# Nanobody substitutions against a translation elongation factor-like protein

The nanobody covered a surface of strands and adjoining loops on its target, a translation elongation factor-like protein. This surface combined a hydrophobic patch with a polar border containing histidines and glutamates. All structures and binding effects here were computed rather than measured, and they may be mistaken.

Target sequence: MEEKLIGKVTHYFTNIGVGVIEITEEILKVGDSIHVKGATTDFEQKIESMQIEHENVEEAKAGQTIGLKTEQSVRENDQVYKIVE

Starting nanobody: EVQLVESGGGVVQPGRSLRLSCAASGFTLSRSWMSWVRQAPGKGLEWIGDIFPAGSINYNPSLKSLVTISRDDSTNTLYLQMNSLRAEDTAIYYCAKILLSGRRLDYLWGKGTLVTVSS

The two are predicted to dock like this:
Amino acid sequence: MEEKLIGKVTHYFTNIGVGVIEITEEILKVGDSIHVKGATTDFEQKIESMQIEHENVEEAKAGQTIGLKTEQSVRENDQVYKIVE
Amino acid sequence: EVQLVESGGGVVQPGRSLRLSCAASGFTLSRSWMSWVRQAPGKGLEWIGDIFPAGSINYNPSLKSLVTISRDDSTNTLYLQMNSLRAEDTAIYYCAKILLSGRRLDYLWGKGTLVTVSS
Repeated sequence: MEEKLIGKVTHYFTNIGVGVIEITEEILKVGDSIHVKGATTDFEQKIESMQIEHENVEEAKAGQTIGLKTEQSVRENDQVYKIVE
Repeated sequence: EVQLVESGGGVVQPGRSLRLSCAASGFTLSRSWMSWVRQAPGKGLEWIGDIFPAGSINYNPSLKSLVTISRDDSTNTLYLQMNSLRAEDTAIYYCAKILLSGRRLDYLWGKGTLVTVSS
């Protein structure tokens, strides 16, 4: 299993379980798997939906900021990796 | 035009069940992030739960045993089933579309439906 750093968490909405992630590299698509790592955070999940600027999108590129539902709580500055094979 | 219309509210006795509906038009529910939220008289907004396109649902832990969110894609309708109703469940119940941009979380609200739990 190989992982590439693609961004970091910049905010988390605790009530709805949505993390805000700044994408700094690569392309992230619905269906991809990510690994979120931080001081209190270490989990993997599949991307099932994402929003950019109030719209559901199928992909996100470097320079964009996404929202996505996270399976566990995340914290600002947690690192986000795309899982590749 | 995007609209959300809740229905099914009314006066119910404690211990009874009630199902609320949220009819959506102008967008597809099954591709949207949706919430149920309530506001008791004189209180702030209380989040009930969310449903996401893949069907995953996130509930307020304090309400999880009492409520069930579901969605009928063929009728573009969101539901809230409430069981074992108590006086403190008296509130206006809203469905909402979740809209996110960066650190800003916005909602497109329905008009609400009043539920009164009274003996």

Numbering is sequential along each chain and follows no antibody scheme. The hydrophobic patch comprised target F13, I16 and V18, and was covered by binder W33 in CDR1, W47 in the framework, D50 and F52 in CDR2, and I98, L100 and L105 in CDR3. CDR3 also formed backbone hydrogen bonds with target Q51 and H54. Each variant was made from, and compared with, the parent sequence, meaning the best design at that point. All substitutions were in the binder.

## A54E

Under the A54E variant, the predicted interaction with the target was essentially unaffected. In CDR2, alanine had rested against target E48, and glutamate kept that contact despite the like charges. Elsewhere, binder R103 exchanged its salt bridge with target E76 for a hydrogen bond to target H11. The substitution was not kept.

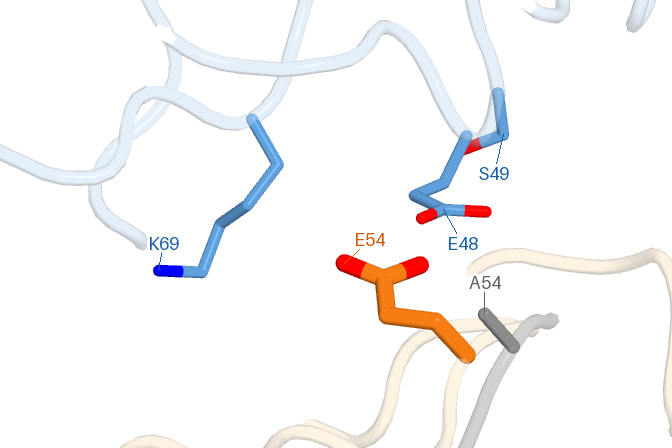
A54E is shown near target E48, S49 and K69, with the old side chain gray, the new one orange and the target residues blue. Throughout, dashed lines are the polar contacts of just the one model drawn; some don't hold up in repeat predictions, and the text doesn't count them.

## I98Y and D106F

With I98Y and D106F, the binder was expected to bind far less tightly. In CDR3, I98 had touched target I16 and made a backbone hydrogen bond to target Q51, while D106 had hydrogen-bonded to target H54. The variant could not be placed reliably on the target. Two aromatic rings may have crowded the loop, but their effects could not be separated, and both were discarded.

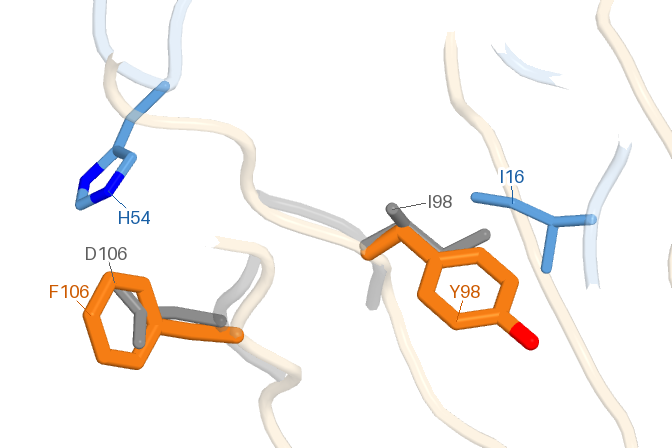
I98Y and D106F are shown with target I16 and H54.

## S32Y

The binder bearing S32Y underperformed the parent sequence in predicted binding. The CDR1 serine had only grazed target N56, whereas the longer tyrosine reached target E55 with a hydrogen bond. Binder S56 also gained a hydrogen bond to target E48, but binder D106 lost its bond to target H54. These exchanges did not clearly explain the decline, and the parent sequence stayed.

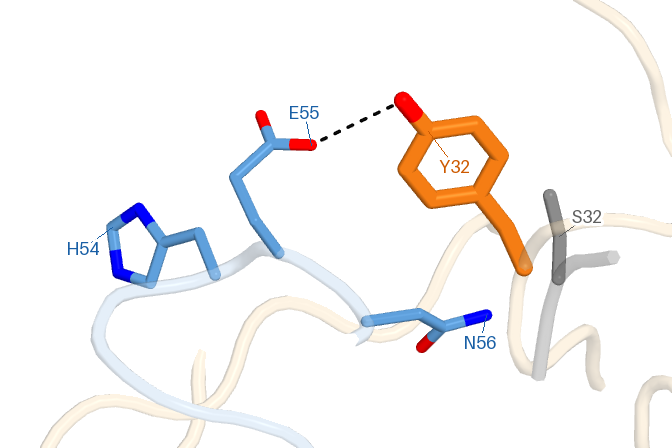
S32Y is shown with target H54, E55 and N56.

## W33Q

Predicted affinity for W33Q was severely compromised. The CDR1 tryptophan had lain across target V18, M50, Q51, G67 and L68 and hydrogen-bonded to target S49. With glutamine, no dependable binding arrangement emerged. Glutamine can donate a hydrogen bond, but it probably could not replace the broad, flat surface of the indole ring. Tryptophan was retained.

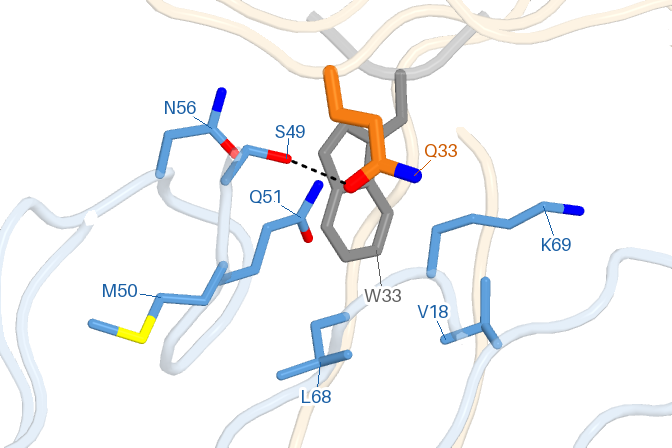
W33Q is shown among target residues including V18, S49, M50, Q51 and L68.

## S32T, W33L and L99N

Introducing S32T, W33L and L99N sharply decreased the binder's predicted affinity. The substitutions replaced the serine near target N56, the extensively packed tryptophan, and a CDR3 leucine that leaned on target H54. The resulting complex was too uncertain to assign contacts. Given W33Q, loss of the indole was a plausible cause, though it was not isolated here. None of the three was kept.

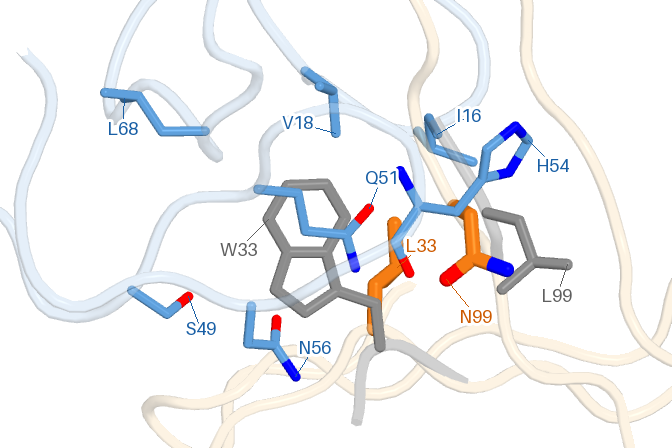
W33L and L99N are shown with target residues including V18, S49, Q51 and H54.

## W33R and L99H

Under the W33R and L99H variant, the modelled interaction was strongly disfavoured. No trustworthy pose replaced the earlier packing of W33 around target V18 and of L99 against target H54. Arginine is large, but its charge and flexibility probably made it a poor substitute for tryptophan on a largely nonpolar surface. The histidine's share was unknown, and the pair was dropped.

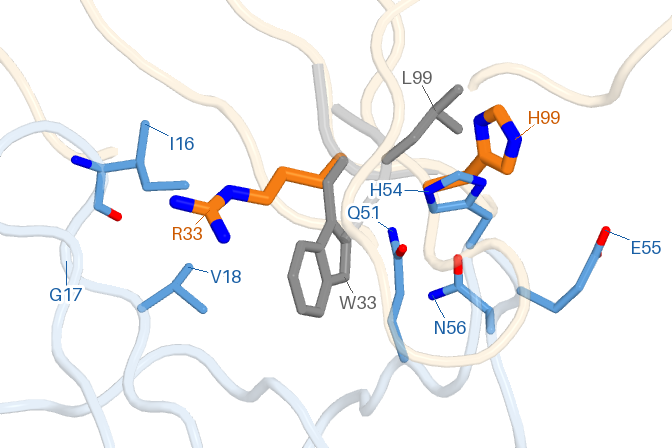
W33R and L99H are laid onto the earlier design's pose, near target V18, Q51 and H54.

## W33H

With W33H, the binder was expected to bind much less tightly. Histidine preserved an aromatic ring and a possible donor for target S49, yet the binder's position again became uncertain. This suggested that the site around target V18, G67 and L68 needed tryptophan's size and hydrophobicity, which a small polar ring lacks. The parent sequence was unchanged.

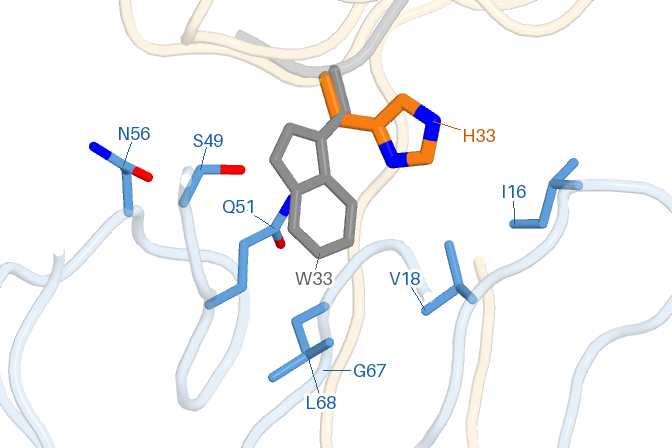
W33H is shown with target residues including V18, S49, Q51, G67 and L68.

## D50F, I98E and S101H

The binder bearing D50F, I98E and S101H fell far short of the parent sequence in predicted binding. F50 kept aspartate's contact with target I16 and added target V18, and H101 hydrogen-bonded to target E53 where serine had rested on target E53 and H54. However, E98 scarcely reached target I16 and lacked the former backbone bond to target Q51. Binder N58 gained contact with target I16, while binder L100 left target G67.

A carboxylate at position 98 may have been costly beside the hydrophobic patch, but no substitution could be blamed individually. All were discarded.

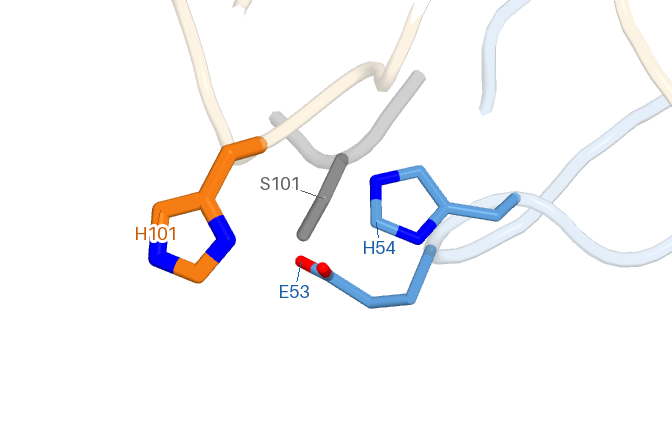
S101H is shown with target E53 and H54.

## L100I and R103K

Predicted affinity for L100I with R103K was improved. In CDR3, isoleucine preserved leucine's contact with target F13 and its backbone bonds to target Q51 and H54, while its packing shifted from target G67 to V18 and Q51. K103 lay against target T10 and H11, without arginine's hydrogen bond to the T10 backbone or salt bridge to target E76. Binder P53 lost contact with target S49.

The β-branched isoleucine may have fitted the surface better, though neither substitution was tested alone. The salt bridge appeared dispensable. Both substitutions entered the parent sequence.

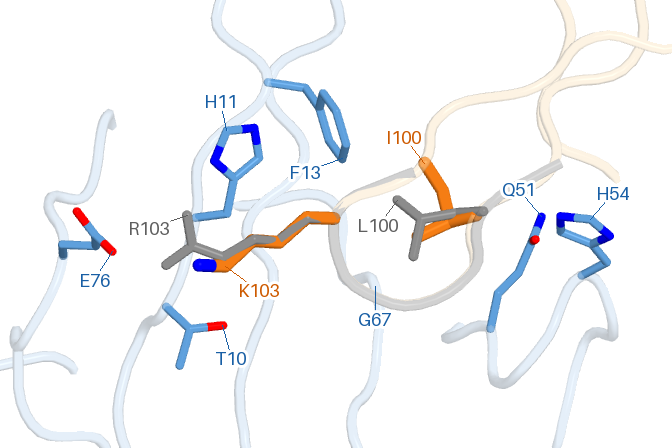
L100I and R103K are shown with target residues including T10, H11, F13, Q51 and E76.

## A54E and L99T

Introducing A54E and L99T decreased the binder's predicted affinity. E54 touched target E48 as alanine had, and T99 added a hydrogen bond to the existing contact with target H54. Binder I100 shifted from target V18 to G67, and binder P53 regained target S49. The extra hydrogen bond brought no net benefit, and the pair was not adopted.

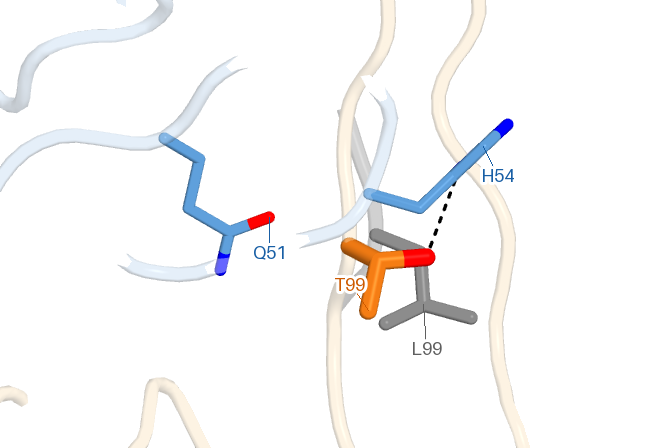
L99T is shown with target Q51 and H54.

## R31K, S32Y and D106S

Under the R31K, S32Y and D106S variant, the predicted interaction was heavily disfavoured. In CDR1, K31 kept arginine's backbone bond to target N56, and Y32 exchanged a marginal contact there for a hydrogen bond to target E55. S106 only brushed target H54, to which aspartate had hydrogen-bonded, while binder S101 gained a bond to target E53. Weaker contact at position 106 may have contributed, but S32Y had also been unfavourable alone. The variant was dropped.

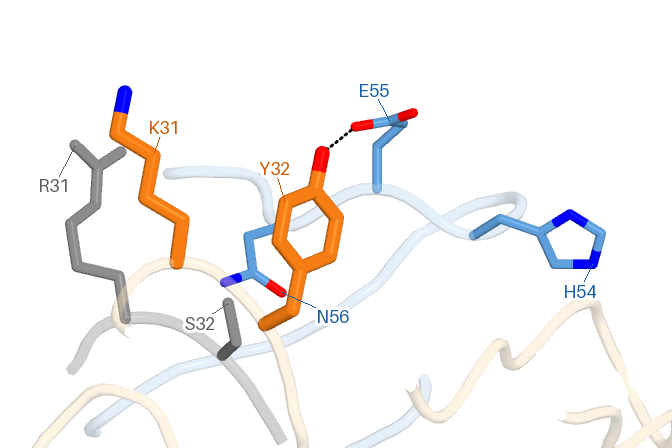
R31K and S32Y are shown with target H54, E55 and N56.

## D50Y, L99I and L105I

With D50Y, L99I and L105I, the binder was expected to bind far more weakly. Y50 reached target N15 as well as I16. The isoleucines kept the leucines' partners, target H54 for position 99 and target F13 and I16 for position 105.

The losses lay elsewhere. Although binder P53 regained target S49, the backbone bonds from binder R31 to target N56 and from binder I100 to target H54 disappeared, and binder S101 left target E53. Added bulk or altered branching may have displaced the loops. Nothing was carried forward.

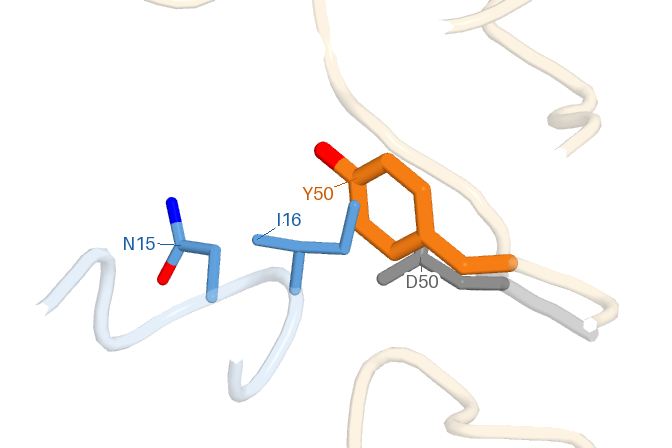
D50Y is shown with target N15 and I16.

## L99S and K103Q

The binder bearing L99S and K103Q was predicted to underperform the parent sequence. S99 stayed against target H54 and added a hydrogen bond, while Q103 kept target H11 but lost T10. Binder I100 moved from target V18 to G67, binder P53 touched target S49, and binder S56 bonded to target E48. Either the smaller side chain at 99 or the loss of positive charge at 103 could have mattered. Neither substitution was kept.

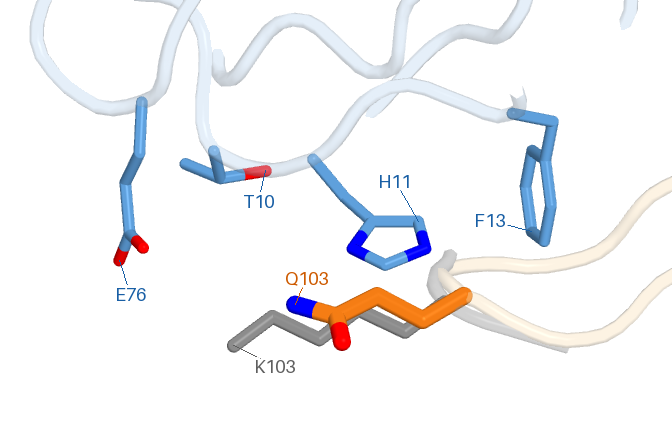
K103Q is shown with target T10, H11, F13 and E76.

## L99T

Predicted affinity for L99T alone was compromised. Threonine again supplemented the packing on target H54 with a hydrogen bond, binder I100 traded target V18 for G67, and binder P53 regained target S49. L99T was therefore sufficient for a decline without A54E. In this parent sequence, losing the V18 contact may have outweighed the new bond. Leucine stayed.

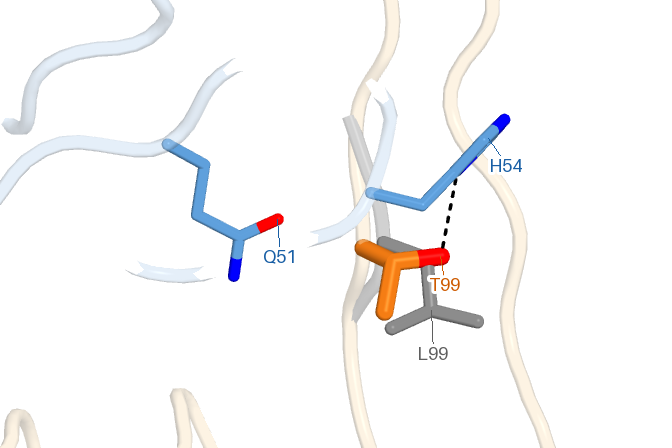
L99T is shown beside target Q51 and H54.

## S32N

Introducing S32N left the binder's predicted affinity about the same. The asparagine amide turned serine's glancing contact with target N56 into a hydrogen bond. Binder W33 also bonded to that residue, and binder P53 met target S49. Such bonds replace ones made with water, which may explain the lack of gain. The substitution was not adopted.

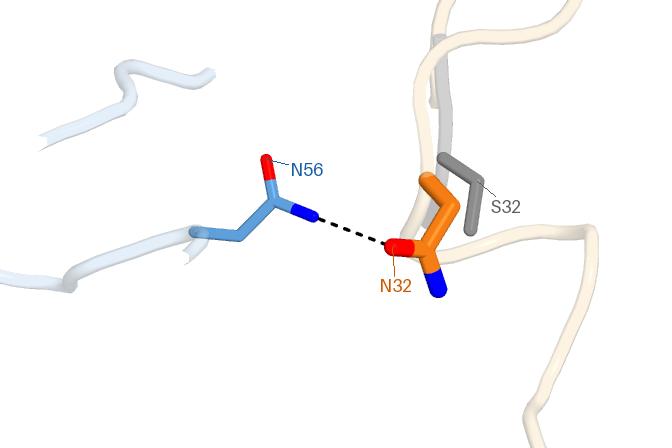
S32N is shown with target N56.

## R31Y

Under the R31Y variant, the modelled interaction was largely unaffected. Both residues hydrogen-bonded to target N56 through the binder's backbone, which probably explained why a very different side chain was tolerated. R31 remained in the parent sequence.

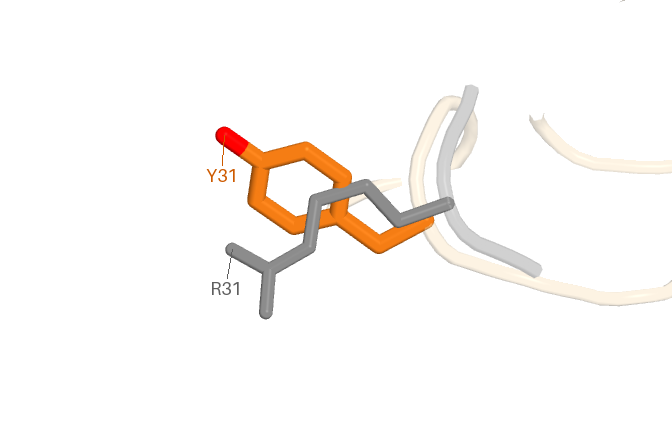
R31Y is shown with no target residue close enough to be drawn.

## D50L

With D50L, the binder was expected to bind more tightly. Aspartate had placed a charge against the hydrophobic target I16, and leucine made that contact with a similarly branched, nonpolar side chain. Binder W47 gained packing on target I16 and binder P53 on target S49, while binder I98, I100 and K103 lost contact with target I16, V18 and T10, respectively.

The gain belonged to this single substitution, and probably came from no longer having to strip water from a carboxylate at the hydrophobic patch. D50L joined the parent sequence.

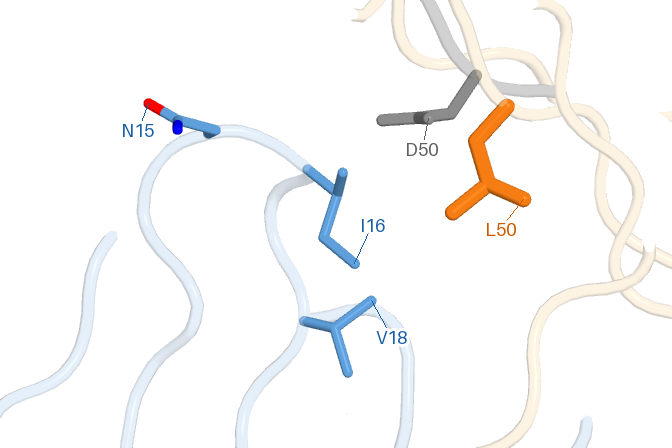
D50L is shown with target N15, I16 and V18.

## S32Y, A54E and L99T

The binder bearing S32Y, A54E and L99T outperformed the parent sequence in predicted binding. Serine had made no consistent contact, whereas Y32 lay against target E55 and hydrogen-bonded to it. Alanine had hardly reached target E48, whereas E54 packed there, despite the nearby like charge, and bonded to target S49. T99 kept leucine's contact with target H54, added a hydrogen bond to it and touched target Q51.

Binder I100 and K103 gained packing on target G67 and T10, respectively, and binder S101 bonded to target E53. Binder W33 gave up target S49, M50 and L68.

In earlier parent sequences, S32Y and L99T had each been unfavourable alone and A54E neutral. Their benefit here may have depended on one another or on L50. For example, binder I100 had already left target V18, so L99T could no longer cost that contact. All three were kept.

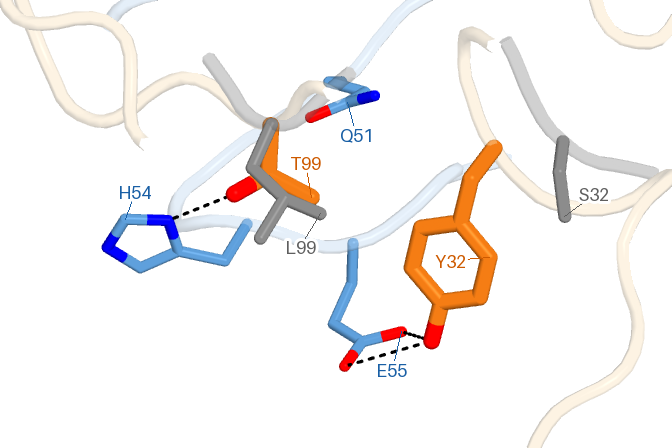
L99T and S32Y are shown with target Q51, H54 and E55.

## The resulting design

The best design carried S32Y, D50L, A54E, L99T, L100I and R103K. Its predicted binding was far better than that of the starting nanobody, and its interface was modelled with confidence.

Final sequence: EVQLVESGGGVVQPGRSLRLSCAASGFTLSRYWMSWVRQAPGKGLEWIGLIFPEGSINYNPSLKSLVTISRDDSTNTLYLQMNSLRAEDTAIYYCAKITISGKRLDYLWGKGTLVTVSS

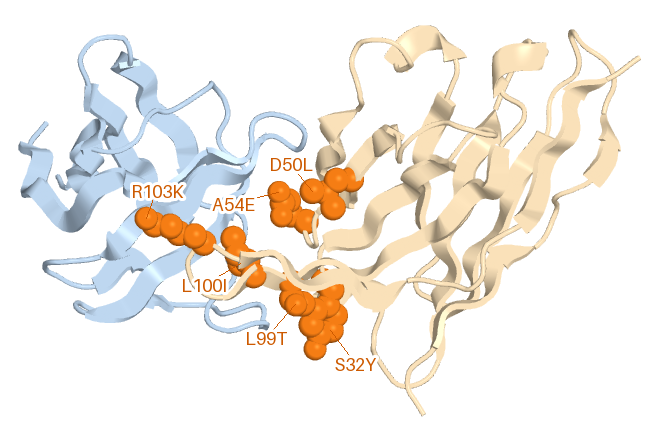
The whole final complex is shown with the target pale blue, the binder pale orange and the side chains that differ from the start as orange spheres.

## What the predictions favoured

The predictions favoured hydrophobic cover for target F13, I16 and V18. On the binder, this meant tryptophan at 33 and leucine rather than aspartate at 50, supported by W47, F52, I100 and L105. The backbone at binder positions 98 and 100 held CDR3 to target Q51 and H54. Lysine at 103, introduced together with I100, served beside target T10 and H11 without a salt bridge.

At the polar border, the hydrogen-bonding side chains of binder Y32, E54 and T99 were favoured only as a group in the L50 background, while position 31 tolerated tyrosine. The predictions argued most clearly against replacing W33. They also disfavoured combinations containing an aromatic residue at 50, tyrosine or glutamate at 98, or a replacement for D106, although none of these was tested alone. An added hydrogen bond at the border was not by itself a reason to expect tighter binding.